User: The site I'm looking at on the conjugal transfer protein from Leuconostoc mesenteroides poses a mixed problem. Acidic side chains sit among greasy leucines, a histidine or two and an exposed strand, so a binder has to answer charge and bury oily surface at once. I have a 64-residue minibinder as a starting point.
Target sequence: TEQDIVGHVGKIDQDHTNNATLASSDKVQDFVKAFSEKYVSSKASDMSLIMKEPEGLEGQYAVKSIDQINVSGSKDNMNIKYLLTLTDTETKLEHSEQITLTVSPKGSTYYVVKMIHTQGGLLN
Starting binder: LRRYAYFFFGQGSSYRDIKEYFREVLRRMREKGVFSSVRIRRLYEMFGPYPELRRELEEFLRRR

Predicted complex (target, then binder):
Amino acid sequence: TEQDIVGHVGKIDQDHTNNATLASSDKVQDFVKAFSEKYVSSKASDMSLIMKEPEGLEGQYAVKSIDQINVSGSKDNMNIKYLLTLTDTETKLEHSEQITLTVSPKGSTYYVVKMIHTQGGLLN
Amino acid sequence: LRRYAYFFFGQGSSYRDIKEYFREVLRRMREKGVFSSVRIRRLYEMFGPYPELRRELEEFLRRR
């Protein structure tokens, strides 16, 4: 391409990885897993350091699986969407929710600015 | 009911499946006597937007 002429080797680096690569990265996957485990086990006050609007499920549900991680936006303002499957620890019934996290960088991890879990889907 | 109910908004469970799941949740909650405030809040979040299910939930809670 024109970007490779005049002695410039390789392609111009775009500053970010495409969304599919980000979704499969260890950093995003580890965060989603750690966040989801903490969210289901915690009371809201325990979540205040990692969520702007804290909420928690207080151990009433447990994580069964996390699937279909999809990332959009930029690395400084990412939306992470995933399928969270939960087991109700008392009834043992399972259900899945689509979760969308809006996150910003915080050190080596992320800070959750907003979490959307069931509200948008249920309104349909 | 299956071991788990699955609802994806857009490509997820039908309303019929959502109703069957909801009613099974209520049945098991009554059987086990589990009525934590977190669980009740979750039921309103998941099923409250469906008018029929919201009415059933309110009746269920009134009778507990």
How should I read the changes we discuss?

Reply: As forecasts. The structures are computed, not measured, and the binding effects are predictions that could be wrong. Each step is compared with the incumbent, the best design so far. In the starting model, the binder's first strand lies along the target's E94 to S96, helix 1 covers L93, and helix 2 reaches L57, Y61, D88 and E97.

User: Take R28D, in helix 1, together with F47Y, in helix 2. What happens?

Reply: The pair is expected to hurt badly, so the incumbent stays. Before the change, the binder's R28 packs on the target's T91 and L93 and its side chain hydrogen-bonds to the backbone of T91. F47 has no steady contact. With both changes, neither position is placed reliably in the model. Aspartate is shorter than arginine and opposite in charge, which may cost that packing, but the pair can't be separated.

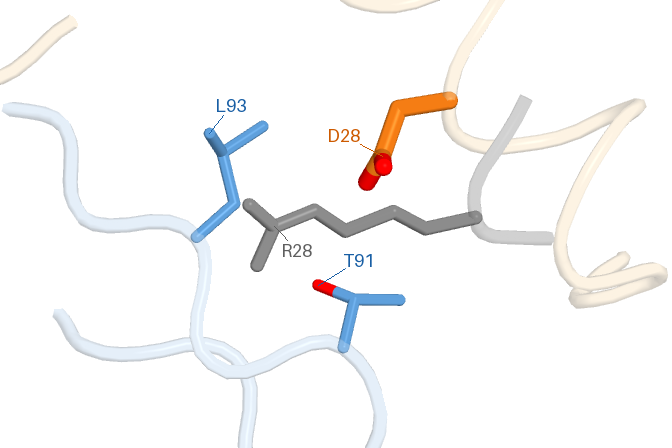
Close-up of R28D, with the old side chain gray, the new one orange and the target's T91 and L93 blue. In every panel, a dashed line is a polar contact in that particular model; the text counts only contacts that most of the models share.

User: Next, Y4H and F7M in strand 1, V34M in the loop between the helices, and R42E in helix 2.

Reply: Computed binding goes down sharply, and none of the four is kept. The incumbent's R42 packs on the target's L57 and Y61, forms a salt bridge with E97 and hydrogen-bonds to H117. E42 keeps only the Y61 packing and puts a negative charge near E97, a likely source of repulsion. F7 also loses its packing on H95, while M34 still covers E90 as valine did. The drop belongs to the group.

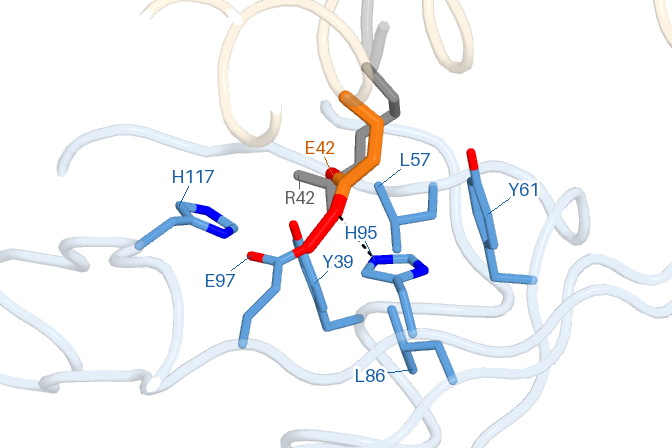
Close-up of R42E, with the target's Y61, E97 and H117 among the residues drawn.

User: What about V38G and M46N, both in helix 2?

Reply: The modelled interface deteriorates a great deal, and the incumbent stands. V38 packs on the target's L57, E58 and Q60, and M46 packs on H95. After the change, neither new residue has a dependable position. Glycine has no side chain to bury and asparagine is smaller and more polar than methionine, so lost greasy contact is a reasonable inference for the pair.

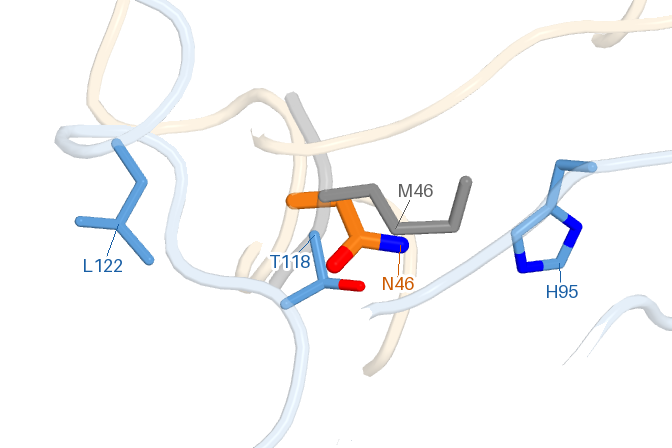
Close-up of M46N, with the target's H95, T118 and L122.

User: Now L1Q at the front end, Y6F in strand 1, L43M in helix 2 and R55E in helix 3.

Reply: Together they are expected to make almost no difference, so the incumbent is unchanged. L1, L43 and R55 have no steady contact to lose. Y6 packs on the target's L83 and S96, whereas F6 packs on G7 in a shifted pose. Binder residues Y21 and E24 pick up the target's I5, while R39 loses contacts with Q60. These gains and losses may offset each other.

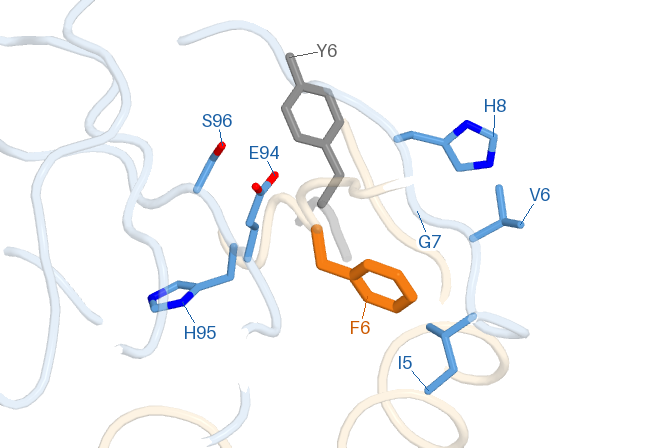
Close-up of Y6F, with the old binder laid onto the new pose and the target's G7, E94 and S96 among the residues drawn.

User: Try F8Y and F9M in the loop after strand 1, V25I in helix 1 and R42N in helix 2.

Reply: This set is computed to be strongly unfavorable, and the incumbent remains. Y8 gains packing on the target's S96, and I25 still covers L93 as valine did. N42 hydrogen-bonds to Y61 and Q119 but gives up the salt bridge with E97 and the packing on L57. Asparagine carries no charge to answer E97, which may matter here, though the pose also shifts and four changes came together.

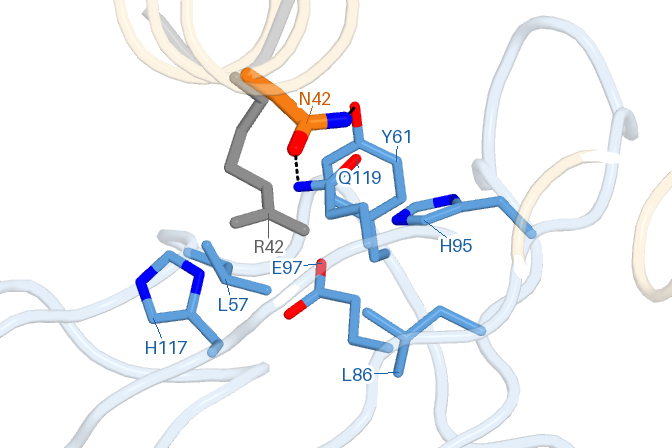
Close-up of R42N, with the target's Y61, E97 and Q119 among the residues drawn.

User: And R3V, just before strand 1, with A5L in the strand, E24Y in helix 1 and V34S in the loop?

Reply: The result is expected to be a much weaker binder, so nothing carries forward. R3 makes a salt bridge with the target's E94, and V3 only grazes it. A5 pairs with E94 backbone to backbone; L5 packs on H95 instead. Y24 still covers L93, but S34 loses V34's packing on E90. Losing the positive charge beside E94 is one plausible cost among several.

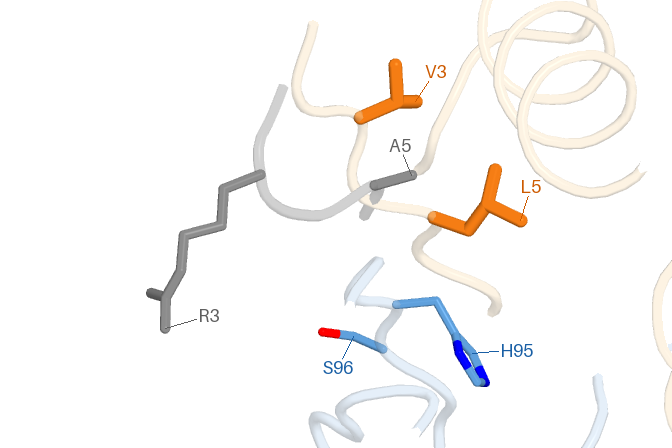
Close-up of R3V and A5L, with the old binder laid onto the new pose and the target's H95 and S96.

User: How about V25R in helix 1 with P49G in the loop after helix 2?

Reply: Computed binding hardly moves, and the incumbent holds its place. V25 simply packs on the target's L93. R25 keeps that packing and adds a salt bridge with D88 and a hydrogen bond to Y61. Elsewhere, K32 loses its contacts with E90 and T91, and R42 loses its hydrogen bond to H117. The new charge pairing suits D88, but those losses may cancel its value. P49 has no steady contact before or after.

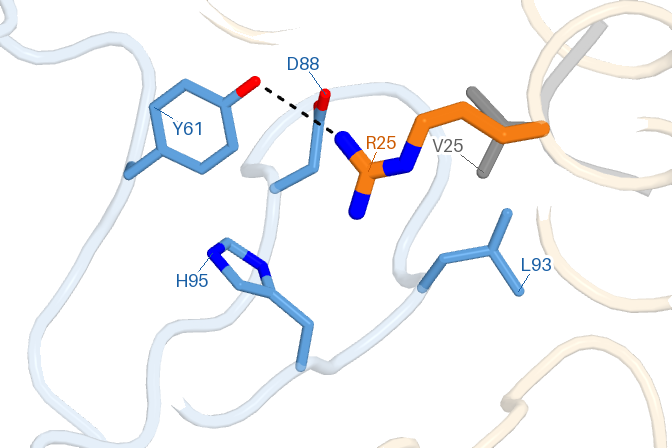
Close-up of V25R, with the target's Y61, D88, L93 and H95.

User: Then R39S and E45L, both in helix 2.

Reply: They are expected to hurt badly as a pair, and the incumbent stays. R39 is a busy residue: it makes a salt bridge with the target's D88, hydrogen-bonds to Q60 and packs on Q60 and E90. E45 sits near E55, like charge beside like. In the changed model, neither position is reliable. Serine is too short and uncharged to replace what arginine does, a likely but unisolated reason.

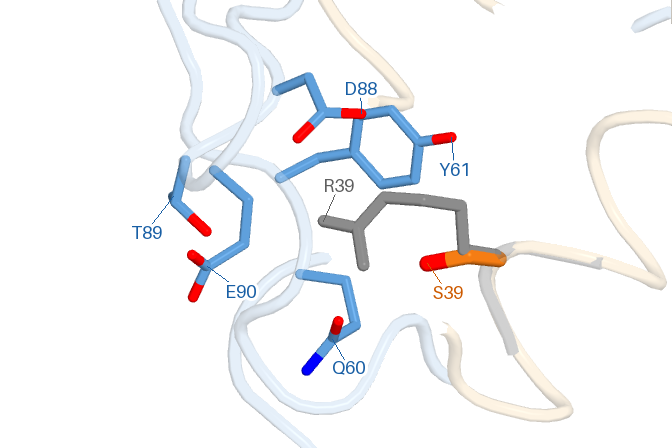
Close-up of R39S, with the variant laid onto the earlier design's pose and the target's Q60, D88 and E90 among the residues drawn.

User: What do K32R, at the end of helix 1, and S36Y, in the loop, do?

Reply: The modelled interface deteriorates plainly, so neither is kept. R32 still packs on the target's E90 and gains a hydrogen bond to its backbone, but loses T91. Y36 packs on Q60 where S36 hydrogen-bonded to it. Meanwhile R39 and R42 each lose a hydrogen bond, to Q60's backbone and to H117. The bulk of tyrosine may disturb its surroundings, but the contacts don't settle which change is to blame.

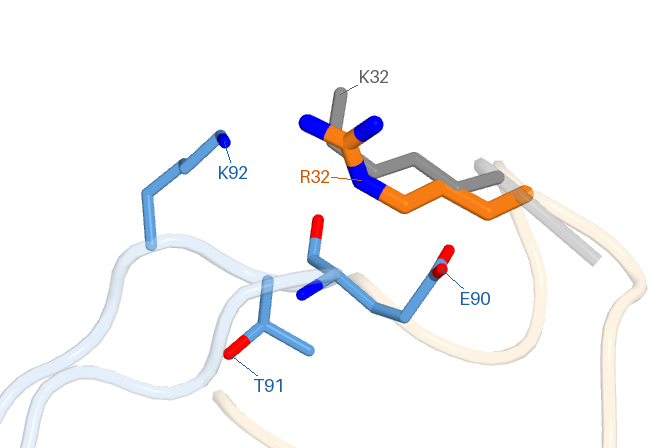
Close-up of K32R, with the target's E90, T91 and K92.

User: Consider F9Y in the loop, E24R and R28G in helix 1, and E45Q in helix 2.

Reply: No real change is predicted, and the incumbent carries on. Y9 packs on the target's T118 and Q119, where F9 only brushed L122. Q45 packs on H117 and no longer sets a negative charge near E55. Against that, R24 and G28 retain little of the earlier contact with L93 and T91. The new contacts may make up for the lost ones, so R28 doesn't look indispensable.

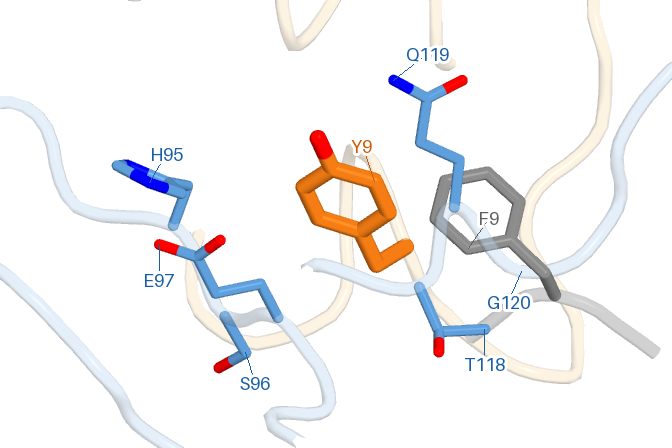
Close-up of F9Y, with the old binder laid onto the new pose and the target's T118 and Q119 among the residues drawn.

User: Now R28E in helix 1 and S36T in the loop.

Reply: This pair is computed to be favorable, and with both changes the design becomes the new incumbent. E28 gives up arginine's hydrogen bond to T91 but still packs on the target's T91 and L93. T36 keeps the hydrogen bond to Q60 and adds packing, as its extra methyl group would allow. F9 now packs on Q119 and R39 on Y61, though K32 loses E90 and T91. Neither change can claim the gain alone.

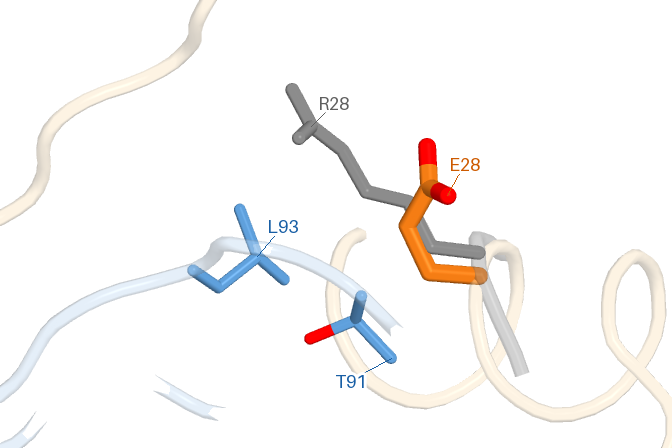
Close-up of R28E, with the target's T91 and L93.

User: Starting from that design, what about F9L and Q11E, both in the loop after strand 1?

Reply: The expected effect is close to nil, so the incumbent keeps its F9 and Q11. F9 packs on the target's Q119, while L9 packs on L83. Position 11 touches nothing steadily either way. The neighboring F8 gains packing on Q119 and a backbone pairing with G120. One greasy side chain replaces another here, which fits a small effect.

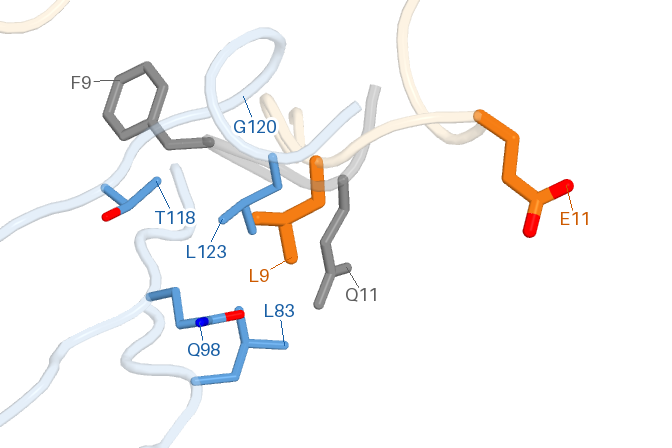
Close-up of F9L and Q11E, with the old binder laid onto the new pose and the target's L83, T118 and G120 among the residues drawn.

User: And F7Y in strand 1, F8L and G10L in the loop, and Y15F in helix 1?

Reply: Computed binding goes down clearly, and the incumbent is kept. F7 pairs backbone to backbone with the target's S96; Y7 packs on L83 and S96, but that pairing is gone. L8 has none of F8's packing on the same two residues. F9 also loses Q119, and Y21 loses its packing on E94. The lost strand pairing may contribute, but the set doesn't isolate it.

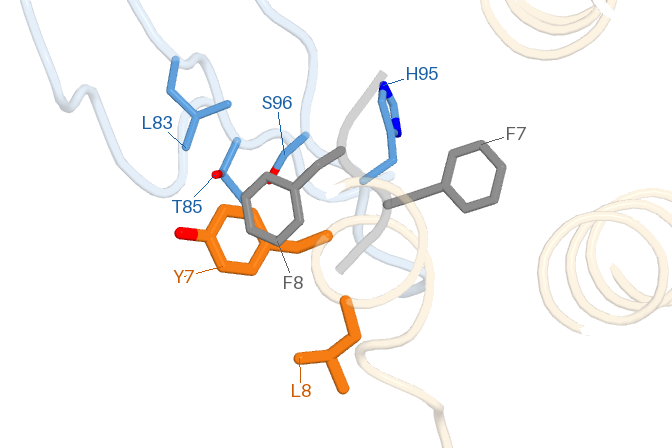
Close-up of F7Y and F8L, with the target's L83, T85, H95 and S96.

User: Next, E24R and V25I, neighbors in helix 1.

Reply: Together they are expected to make a weaker binder, so the incumbent stays. Both new side chains still pack on the target's L93, just as E24 and V25 did. The visible loss is elsewhere: the pose shifts, and Y21 no longer packs on E94 and H95. The direct contacts at 24 and 25 don't explain the result.

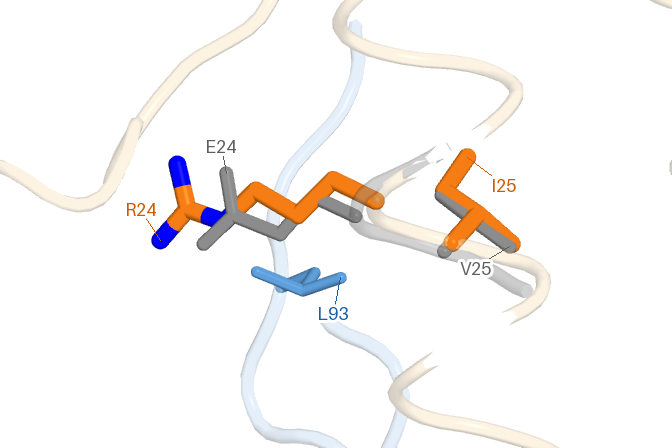
Close-up of E24R and V25I, with the target's L93.

User: What if V38G and M46N are made again, now in a background with E28 and T36?

Reply: The pair is again predicted to be far worse, and the incumbent is untouched. G38 loses the target's L57, E58 and Q60, and N46 only grazes Q119 instead of packing on H95. The pose shifts, Y21 loses its hold on E94, and T36 loses its hydrogen bond to Q60. Two backgrounds now agree that removing this greasy pair is costly, without saying which residue matters more.

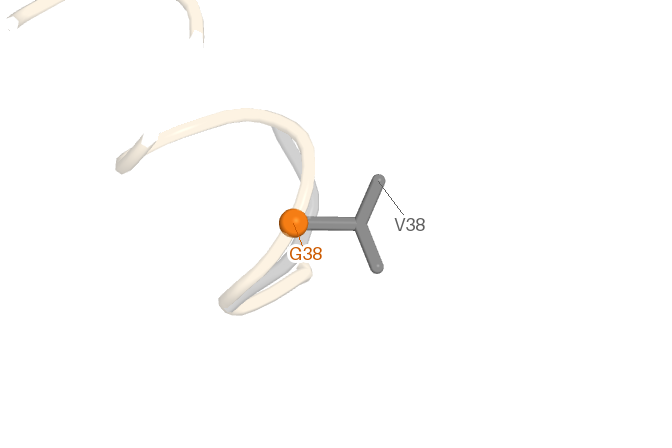
Close-up of V38G, with the old binder laid onto the new pose and no target residue near enough to be drawn.

User: Then F8N, F9L and Q11E in the loop, plus D17E in helix 1.

Reply: The modelled interface improves, and all four changes enter the new incumbent. N8 gives up F8's packing on the target's L83 and S96 and merely brushes Q98. L9 loses Q119, and positions 11 and 17 have no steady contact. Yet Y4 now packs on H95 and S96 and hydrogen-bonds to S96. F9L with Q11E alone did almost nothing, so the gain seems to need F8N, D17E or both. The contacts don't show why.

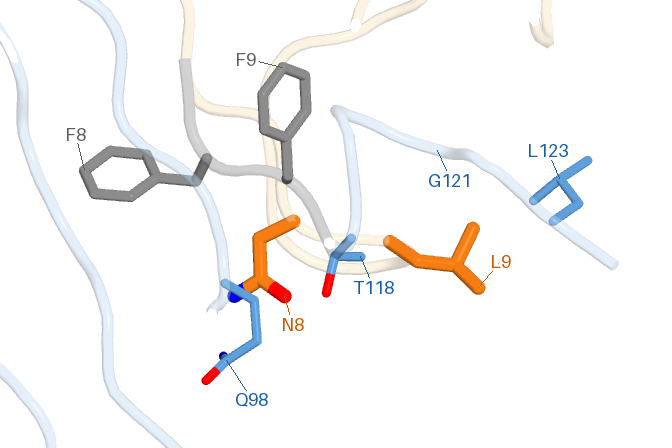
Close-up of F8N and F9L, with the old binder laid onto the new pose and the target's Q98 and T118 among the residues drawn.

User: Which design is best overall?

Reply: That last incumbent. It differs from the start by F8N, F9L, Q11E, D17E, R28E and S36T, and is predicted to bind far better than the start.
Final binder: LRRYAYFNLGEGSSYREIKEYFREVLREMREKGVFTSVRIRRLYEMFGPYPELRRELEEFLRRR

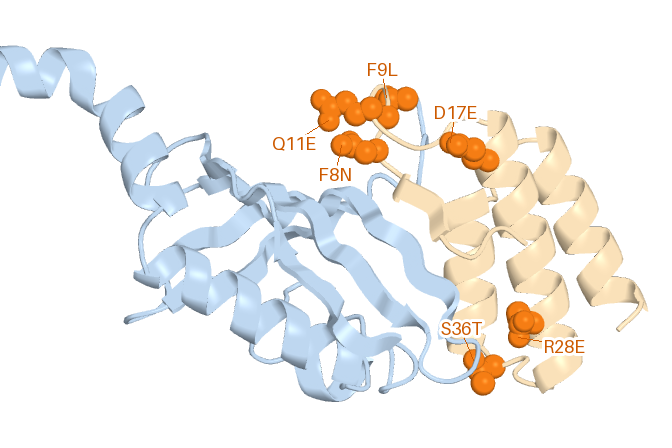
The whole final complex, with the target pale blue, the binder pale orange and the side chains that differ from the start shown as orange spheres.

User: So what does this target want from a binder?

Reply: The predictions favor a strand whose backbone pairs with the target's E94 and S96, through A5 and F7, with Y21 packed alongside. They favor arginine at 39 and 42, facing D88 and E97: every set that replaced either one fared far worse, though always with other changes present. They also favor greasy side chains at 38 and 46, over L57 and H95.

Some positions are more forgiving. Position 25 keeps contact with L93 as valine, isoleucine or arginine, and position 9 accepts several side chains, depending on its companions. At 28, glutamate sits in the best design and glycine was tolerated in one set, while aspartate came with a large loss. At 36, a small side chain that can hydrogen-bond to Q60 looks better than tyrosine, though neither was tested alone.

What to avoid, on these predictions, is acid at 42 beside E97, a short uncharged residue at 39, and stripping 38 and 46 together. Contact alone is also a poor guide: asparagine at 8 touches less than phenylalanine, yet belongs to the best design.